# Shaping an antibody against an SMI1/KNR4 family protein

A histidine stands on a short loop between two strands of our target, an SMI1/KNR4 family protein from Streptomycetaceae. Nearby lie a hydrophobic patch and an acidic loop. The binder is an antibody Fv. All structures and outcomes here are computed, so every statement about binding is a prediction.

Target: MSMGLPGWIGDVLDARRREFVESPDDEGIFGPPILRAGATEEDITRLRARFSQPLKEHYVEFLRHSDGMENFALGRPVYGSRDWLSGRAEEESEEFLQVLKNILRLDVGIPDGAEIIPISMEEDRTSGVFMIPPGDRRGRIFWLSHGDLCFYSDLRQLFRWAVSYDPSEINWTP

Starting binder: VH: QVQLQQSGAELMKPGASVKISCKATGYDFIRRIHAWVKQRPGHGLEWIGEIWVQFGYTNYNEKFKGKATFTADTSSNTAYMQLSSLTSEDSAVYYCARNSDTSPSLLYWGQGTTLTVSS VL: DIQMTQTTSSLSASLGDRVTISCRASQDIRYVLNWYQQKPDGTVKLLIYYATRLQSGVPSRFSGSGSGTDYSLTISNLEQEDIATYFCQQSYSLKSTFGGGTKLEIK

Predicted structure:
């Protein structure tokens, strides 16, 4: 089963499978929790070239195992290379990025004009996960969730949270 | 226990301003979104807007821009809505509500504040 | 703005009935739809979020369904305490909107 699949990825898949069994999706809204085919090295190269900042190591590792994922947590996707190449990621994040612009003007530890890469974005107005350039002492991954801002030094911390939604899995580093 | 306690009923004259308060207890007030909702007698619920307290970010229904102003006092864990240039159309019950931890839904509601605007 | 329509403003049913309340969005809101119950005394409670997910503490006789533009709230085995007005709300857009409400009465 899942040979070669890192535990931090497999644990999320297992948790979503348990939810799917316990709360059947009779309307087909979220779909079964399955991984996509991994991104090719060419896809990853194109994705890197799209952005001015280097991609986080564990995000790239995830993409090699699954080029994004639907129904990652609470109906949220994690974007893959094909979501960026198709324009989906830009389209789904556009409105919320305007909210972020206003929040960033309030000096919450993210430099003005910083390149912000959506990694996970629900179409609702209150949640998104983003990558920012190196040099921020608070970590390169931030999650703005329902009015609360959290930073992660490691994408795997987000994945651990996604397993059980336990807020104690969140690592806040000012 | 999460609780939102709103200020009492208000009787106002046209042209005046009023400030309705919503005191939060039982959670970290700063880390949440607080919405304001209007309900006129015999009408449904109408979303006025919200404040993201940590950031001071406000998002208003276009209908209420210039009418409603949201603020928050983090020292007293209290959200405020000010309504200006009151008219009879502003007579309603006003609710404050706090968002869910896991969805963009309004999980906790205040008891409502009745505003009557009469000449 | 996204308009939310509940075409039935008032509904009468008997205890034990299965009742369905409809809500339609003016555009695709991709399951970001909430249902609320407002009791006659004005108390408002969240019932359903993300179209189908039951809020903790809400009786299992409540269920939500739908996607895209068409959504429903179903109450199986109607009880006296279910006398209330039911509102849908989309939170897909940053500017949220409520439906007009459906008042449920017991015959």

H: and L: mark the binder's heavy and light chains, each numbered sequentially. Unprefixed residues belong to the target. Each candidate is built on, and compared with, the baseline: the best design so far.

## The hydrophobic patch and the His146 loop

We begin with H:glycine 56 to aspartate, H:tyrosine 57 to glycine and L:serine 93 to alanine. The glycine grazes Leu106, the tyrosine rests on Val99, Asn102 and Ile103, and the serine makes a backbone hydrogen bond to Arg125. Honestly, the prediction looks like a wash, and the baseline stays. The ring's packing and the hydrogen bond go, but H:Phe55 gains Leu104, which may compensate.

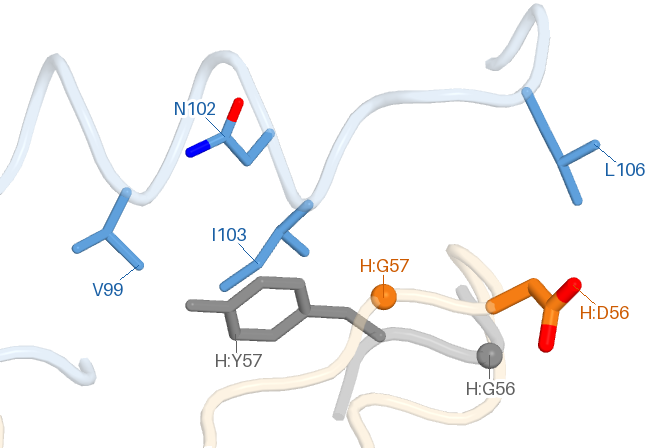
H:tyrosine 57 to glycine and H:glycine 56 to aspartate near Val99, Asn102, Ile103 and Leu106, with old side chains gray, new ones orange and target residues blue. In every panel, a dashed line is a polar contact in that particular model; the text goes by what most predictions agree on, which may be fewer bonds.

Next come H:arginine 31 to tyrosine, H:glutamine 54 to glycine, H:serine 100 to threonine and L:serine 96 to glutamate. The arginine forms a salt bridge with Asp148, while the others touch little or nothing. Once these edits are introduced, the binder is predicted to be far weaker. No reliable pose emerges. Tyrosine cannot supply the charge that pairs with Asp148, one possible cause among four.

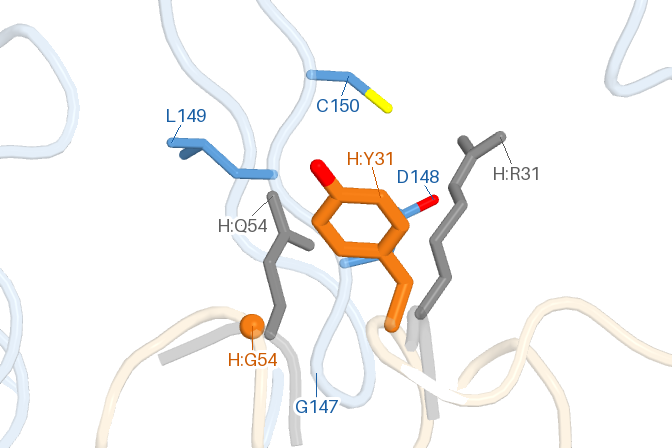
H:arginine 31 to tyrosine and H:glutamine 54 to glycine, overlaid on the baseline pose near Gly147, Asp148 and Leu149.

Now take H:tyrosine 57 to arginine, L:valine 32 to isoleucine, L:threonine 52 to glutamine and L:tyrosine 92 to alanine. The tyrosines cover the hydrophobic patch and Glu123 respectively; the valine skims Asp124, and the threonine Ile29 and Phe30. With these edits, the modelled binder grips worse. L:Ile32 packs against Asp124 and L:Gln52 hydrogen-bonds to Asp25, but L:Ala92 leaves Glu123 and H:Arg57 keeps only Val99. H:Trp52 also loses Ile103 and H:Phe55 loses Val108, so thinner hydrophobic packing plausibly outweighs the gains.

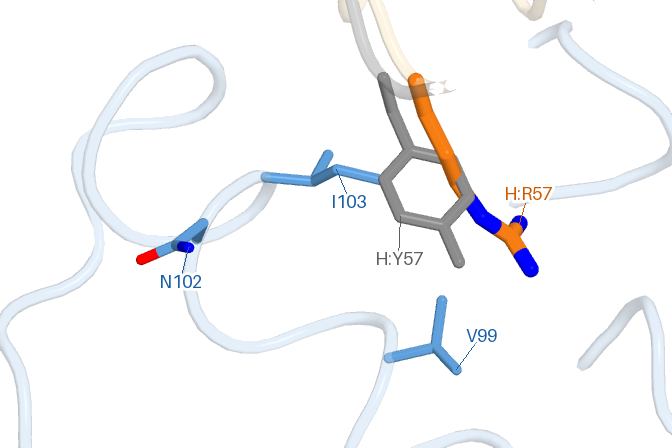
H:tyrosine 57 to arginine beside Val99, Asn102 and Ile103.

Another candidate combines H:isoleucine 33 to phenylalanine, H:serine 103 to proline, L:arginine 53 to isoleucine and L:serine 96 to asparagine. The isoleucine lies against His146 and Gly147, H:Ser103 hydrogen-bonds through its backbone to His146, the arginine leans on Phe30, and L:Ser96 has no regular partner. Next to the baseline, this variant is expected to bind much worse, and its placement is uncertain. A ring might crowd the histidine loop, and proline removes a backbone hydrogen-bond donor.

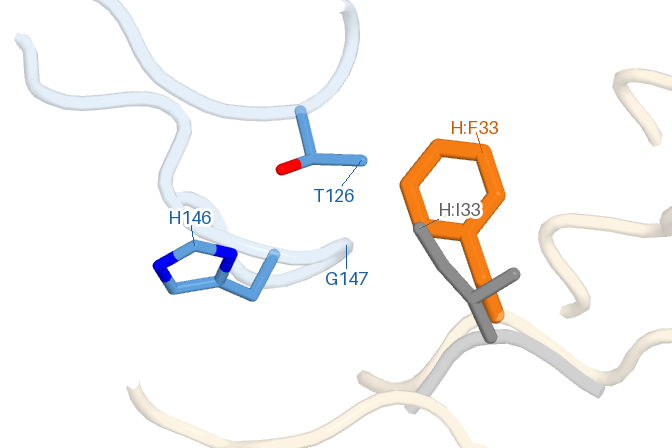
H:isoleucine 33 to phenylalanine, overlaid on the baseline pose near Thr126, His146 and Gly147.

## The light chain at Ile29, Phe30 and Glu123

Consider H:glycine 56 to valine, L:threonine 52 to phenylalanine, L:tyrosine 92 to histidine and L:serine 93 to threonine. The first two residues brush Leu106 and the Ile29–Phe30 pair respectively, the tyrosine packs on Glu123, and the serine bonds to Arg125. Predicted affinity increases, and all four edits enter the baseline. L:Phe52 settles onto Ile29 and Phe30, L:Val32 onto Asp124, and H:Pro104 onto His146. This added packing may offset the looser contacts at L:92 and L:93, though no edit is isolated.

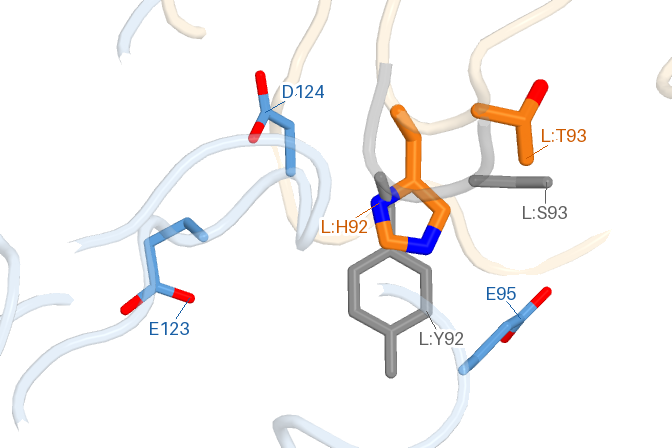
L:tyrosine 92 to histidine and L:serine 93 to threonine near Glu95, Glu123 and Asp124.

We turn to H:glutamine 54 to asparagine, L:arginine 30 to tryptophan and L:phenylalanine 52 to methionine. The glutamine skirts Gly147 through Leu149, the arginine pairs with Glu123 close to the like-charged Arg125, and the phenylalanine covers Ile29 and Phe30. Compared with the baseline, these edits produce looser computed binding. Tryptophan touches Glu123 without a salt bridge, and methionine only grazes Asp25 and Ile29. Either loss could contribute.

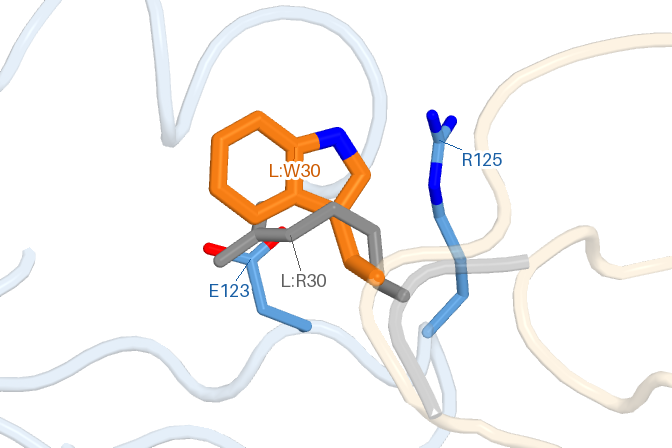
L:arginine 30 to tryptophan beside Glu123 and Arg125.

## Around Leu144 and Asp148

Here the edits are H:arginine 32 to glutamine, H:phenylalanine 55 to leucine and H:threonine 102 to glutamine. The phenylalanine nestles among Ile103, Val108, Leu144, Gly147 and Leu149; the other two lightly touch the histidine loop and its edge. Frankly, the prediction looks like a long step backward, with no dependable pose. Leucine is hydrophobic but may be too small to span this patch.

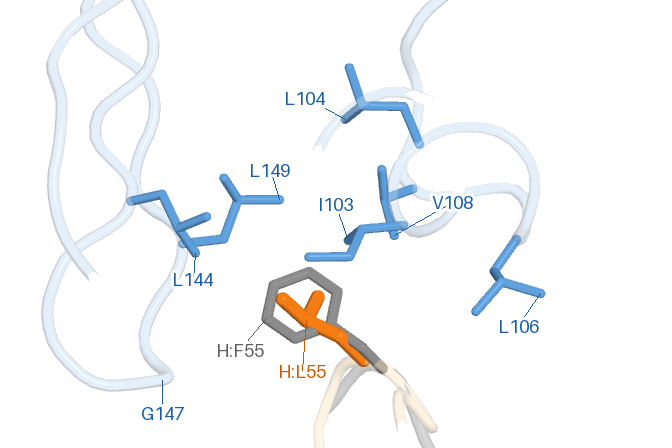
H:phenylalanine 55 to leucine among Ile103, Val108, Leu144 and Leu149.

H:arginine 31 to tyrosine and H:tyrosine 57 to arginine return, joined by L:tyrosine 31 to histidine and L:phenylalanine 52 to tryptophan. H:Arg31 contacts Asp148 and Trp172, H:Tyr57 contacts Asn102 and Ile103, and both light-chain rings cover Ile29 and Phe30. Once edited, the binder becomes far weaker in the model, which cannot place it confidently. Disturbing a salt bridge and both hydrophobic areas together may be too much.

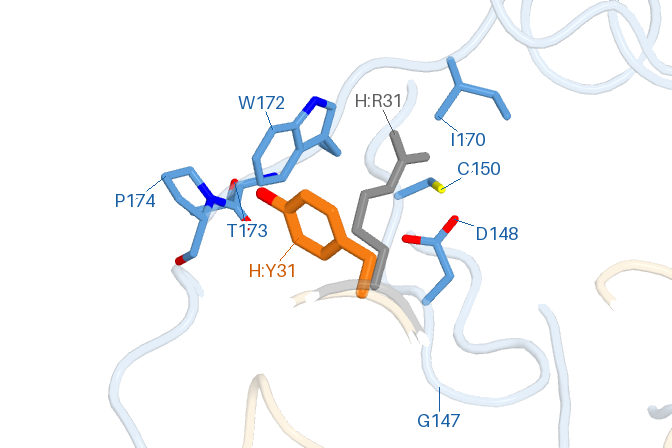
H:arginine 31 to tyrosine, overlaid on the baseline pose near Asp148 and Trp172.

Then come H:arginine 31 to lysine, H:tyrosine 57 to glutamate, L:arginine 30 to tyrosine and L:tyrosine 50 to asparagine. The arginines pair with Asp148 and Glu123 respectively, H:Tyr57 rests on Asn102 and Ile103, and L:Tyr50 brushes Glu122 and His146. With these edits, the predicted grip is far worse and the pose unresolved. Lysine keeps its charge, but L:30 loses one and glutamate faces a greasy surface, so we cannot judge lysine alone.

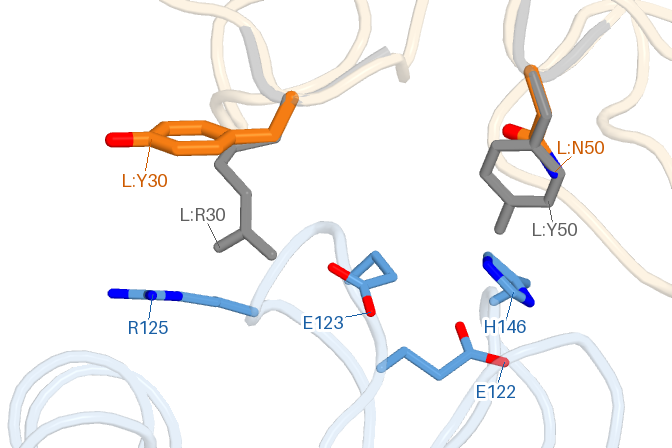
L:arginine 30 to tyrosine and L:tyrosine 50 to asparagine, overlaid on the baseline pose near Glu122, Glu123, Arg125 and His146.

## The CDR3 loops and the acidic loop

Now consider H:proline 104 to alanine and L:histidine 92 to arginine. The proline lies against His146, and the histidine just reaches Glu123 and Asp124. Next to the baseline, this variant is predicted to bind better, and both edits carry forward. H:Ala104 packs on Asp124 and makes a backbone hydrogen bond to it, plausibly using the amide hydrogen that proline lacks. L:Arg92 forms a salt bridge with Glu123 and bonds to its backbone, apparently tolerating the nearby Arg125.

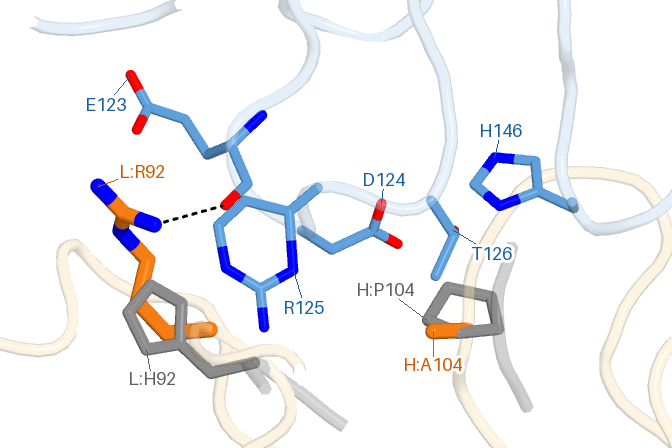
L:histidine 92 to arginine and H:proline 104 to alanine near Glu123, Asp124, Arg125 and His146.

The next edits are H:tyrosine 57 to asparagine, H:asparagine 99 to serine and L:arginine 92 to serine. The old residues respectively cover Val99, Asn102 and Ile103, bond to the His146 backbone, and pair with Glu123. Computed affinity decreases sharply. All three replacements make only glancing contact, and L:Tyr31 and L:Tyr50 lose partners too. Shorter side chains probably loosen several regions at once.

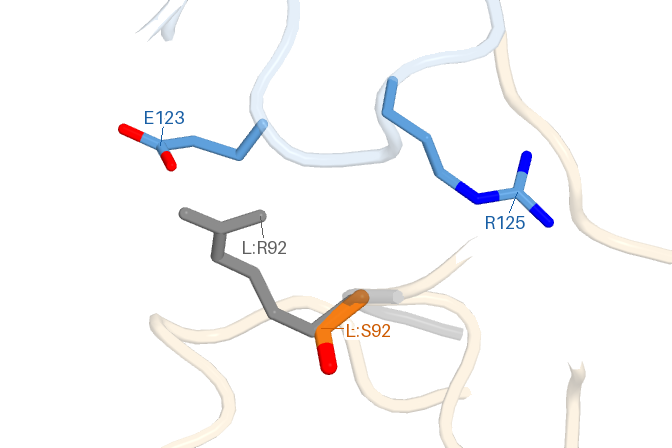
L:arginine 92 to serine beside Glu123 and Arg125.

Take H:arginine 31 to alanine, H:tyrosine 57 to aspartate, L:arginine 30 to leucine and L:leucine 94 to proline. The arginines bridge to Asp148 and Glu123, while the tyrosine and leucine both touch Val99. These edits produce much looser predicted binding, without a trustworthy pose. Removing two salt bridges while bringing a carboxylate to the hydrophobic patch is a likely explanation.

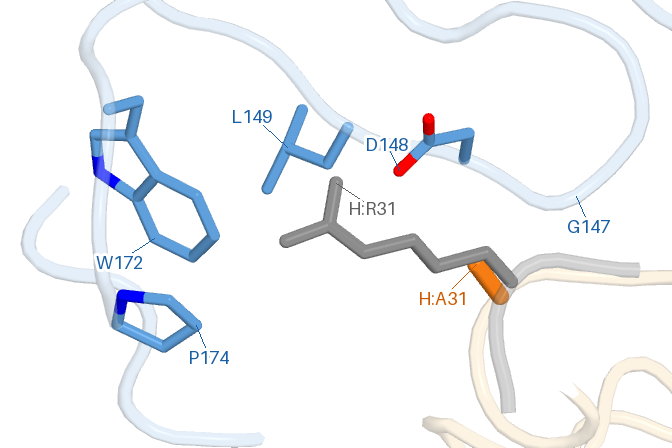
H:arginine 31 to alanine, overlaid on the baseline pose near Gly147, Asp148 and Trp172.

We move to H:arginine 32 to lysine, H:asparagine 99 to phenylalanine and L:phenylalanine 52 to valine. The arginine skims His146 through Asp148, the asparagine bonds to the His146 backbone, and the phenylalanine covers Ile29 and Phe30. Honestly, the modelled mutant looks like an improvement, and it becomes the baseline. H:Lys32 remains peripheral, H:Phe99 only brushes Thr126, and L:Val52 keeps just Ile29. These contacts do not explain the gain, although H:Trp52 picks up Gly147 and H:Phe55 picks up Leu104.

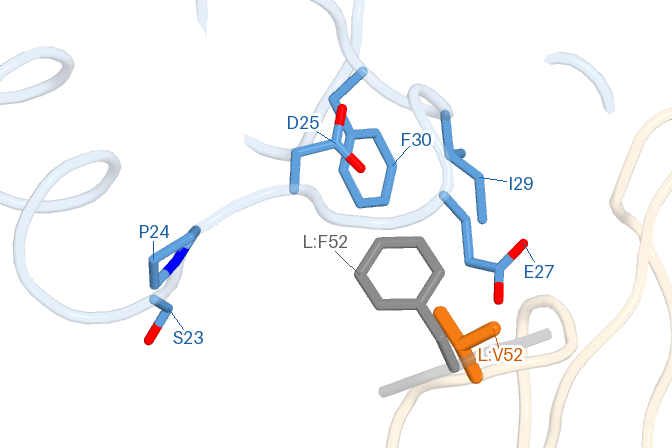
L:phenylalanine 52 to valine near Ile29 and Phe30.

Now come H:isoleucine 30 to arginine, H:alanine 104 to glutamate and L:arginine 30 to histidine. The isoleucine grazes Gly147, the alanine bonds to Asp124, and the arginine pairs with Glu123. Once these edits are introduced, the binder is expected to be far weaker. H:Arg30 finds no steady partner and L:His30 loses the salt bridge. H:Glu104 keeps the backbone bond but sets its negative charge beside Asp124, probably causing repulsion.

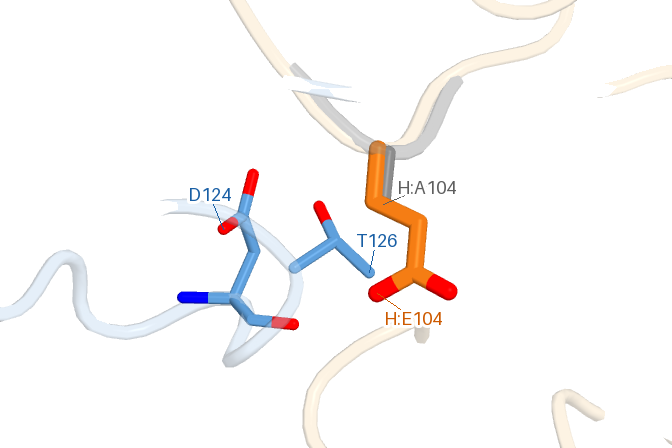
H:alanine 104 to glutamate beside Asp124 and Thr126.

## The whole interface

The best design carries H:Lys32, H:Val56, H:Phe99, H:Ala104, L:Val52, L:Arg92 and L:Thr93. It is predicted to bind far better than the start, with a confidently modelled interface.

Final binder: VH: QVQLQQSGAELMKPGASVKISCKATGYDFIRKIHAWVKQRPGHGLEWIGEIWVQFVYTNYNEKFKGKATFTADTSSNTAYMQLSSLTSEDSAVYYCARFSDTSASLLYWGQGTTLTVSS VL: DIQMTQTTSSLSASLGDRVTISCRASQDIRYVLNWYQQKPDGTVKLLIYYAVRLQSGVPSRFSGSGSGTDYSLTISNLEQEDIATYFCQQSRTLKSTFGGGTKLEIK

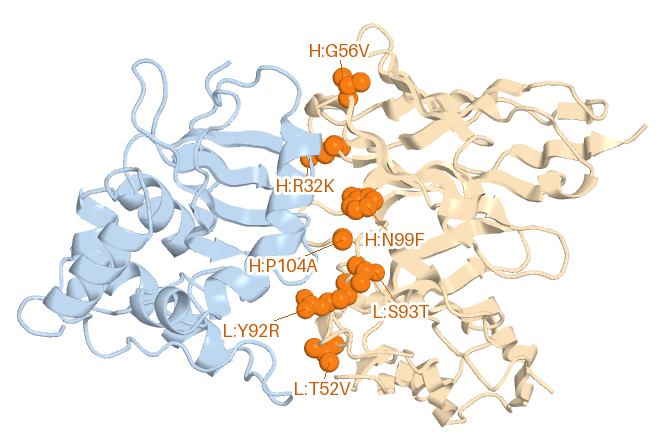
The final complex, with the target pale blue, the binder pale orange and side chains that differ from the start as orange spheres.

Because edits come in groups, the lessons for single positions are inferences. The predictions favor aromatic H:Trp52 and H:Phe55 over the patch around Ile103 and Leu144, with compact H:Ile33 against His146 and Gly147. H:Tyr57 adds cover: glycine is tolerated there in one combination, but every charged or amide replacement occurs in a candidate predicted to be weaker. On the light chain, L:Tyr31 covers Ile29 and Phe30, and L:52 can be valine or phenylalanine.

The predictions also favor arginines facing the target's acids, H:31 at Asp148 and both L:30 and L:92 at Glu123. L:Tyr50 hydrogen-bonds to Glu122 and Asp124, and H:104 appears to want a small, neutral residue whose backbone can bond to Asp124. They disfavor giving up those salt bridges, shrinking H:Phe55, or placing a negative charge beside Asp124.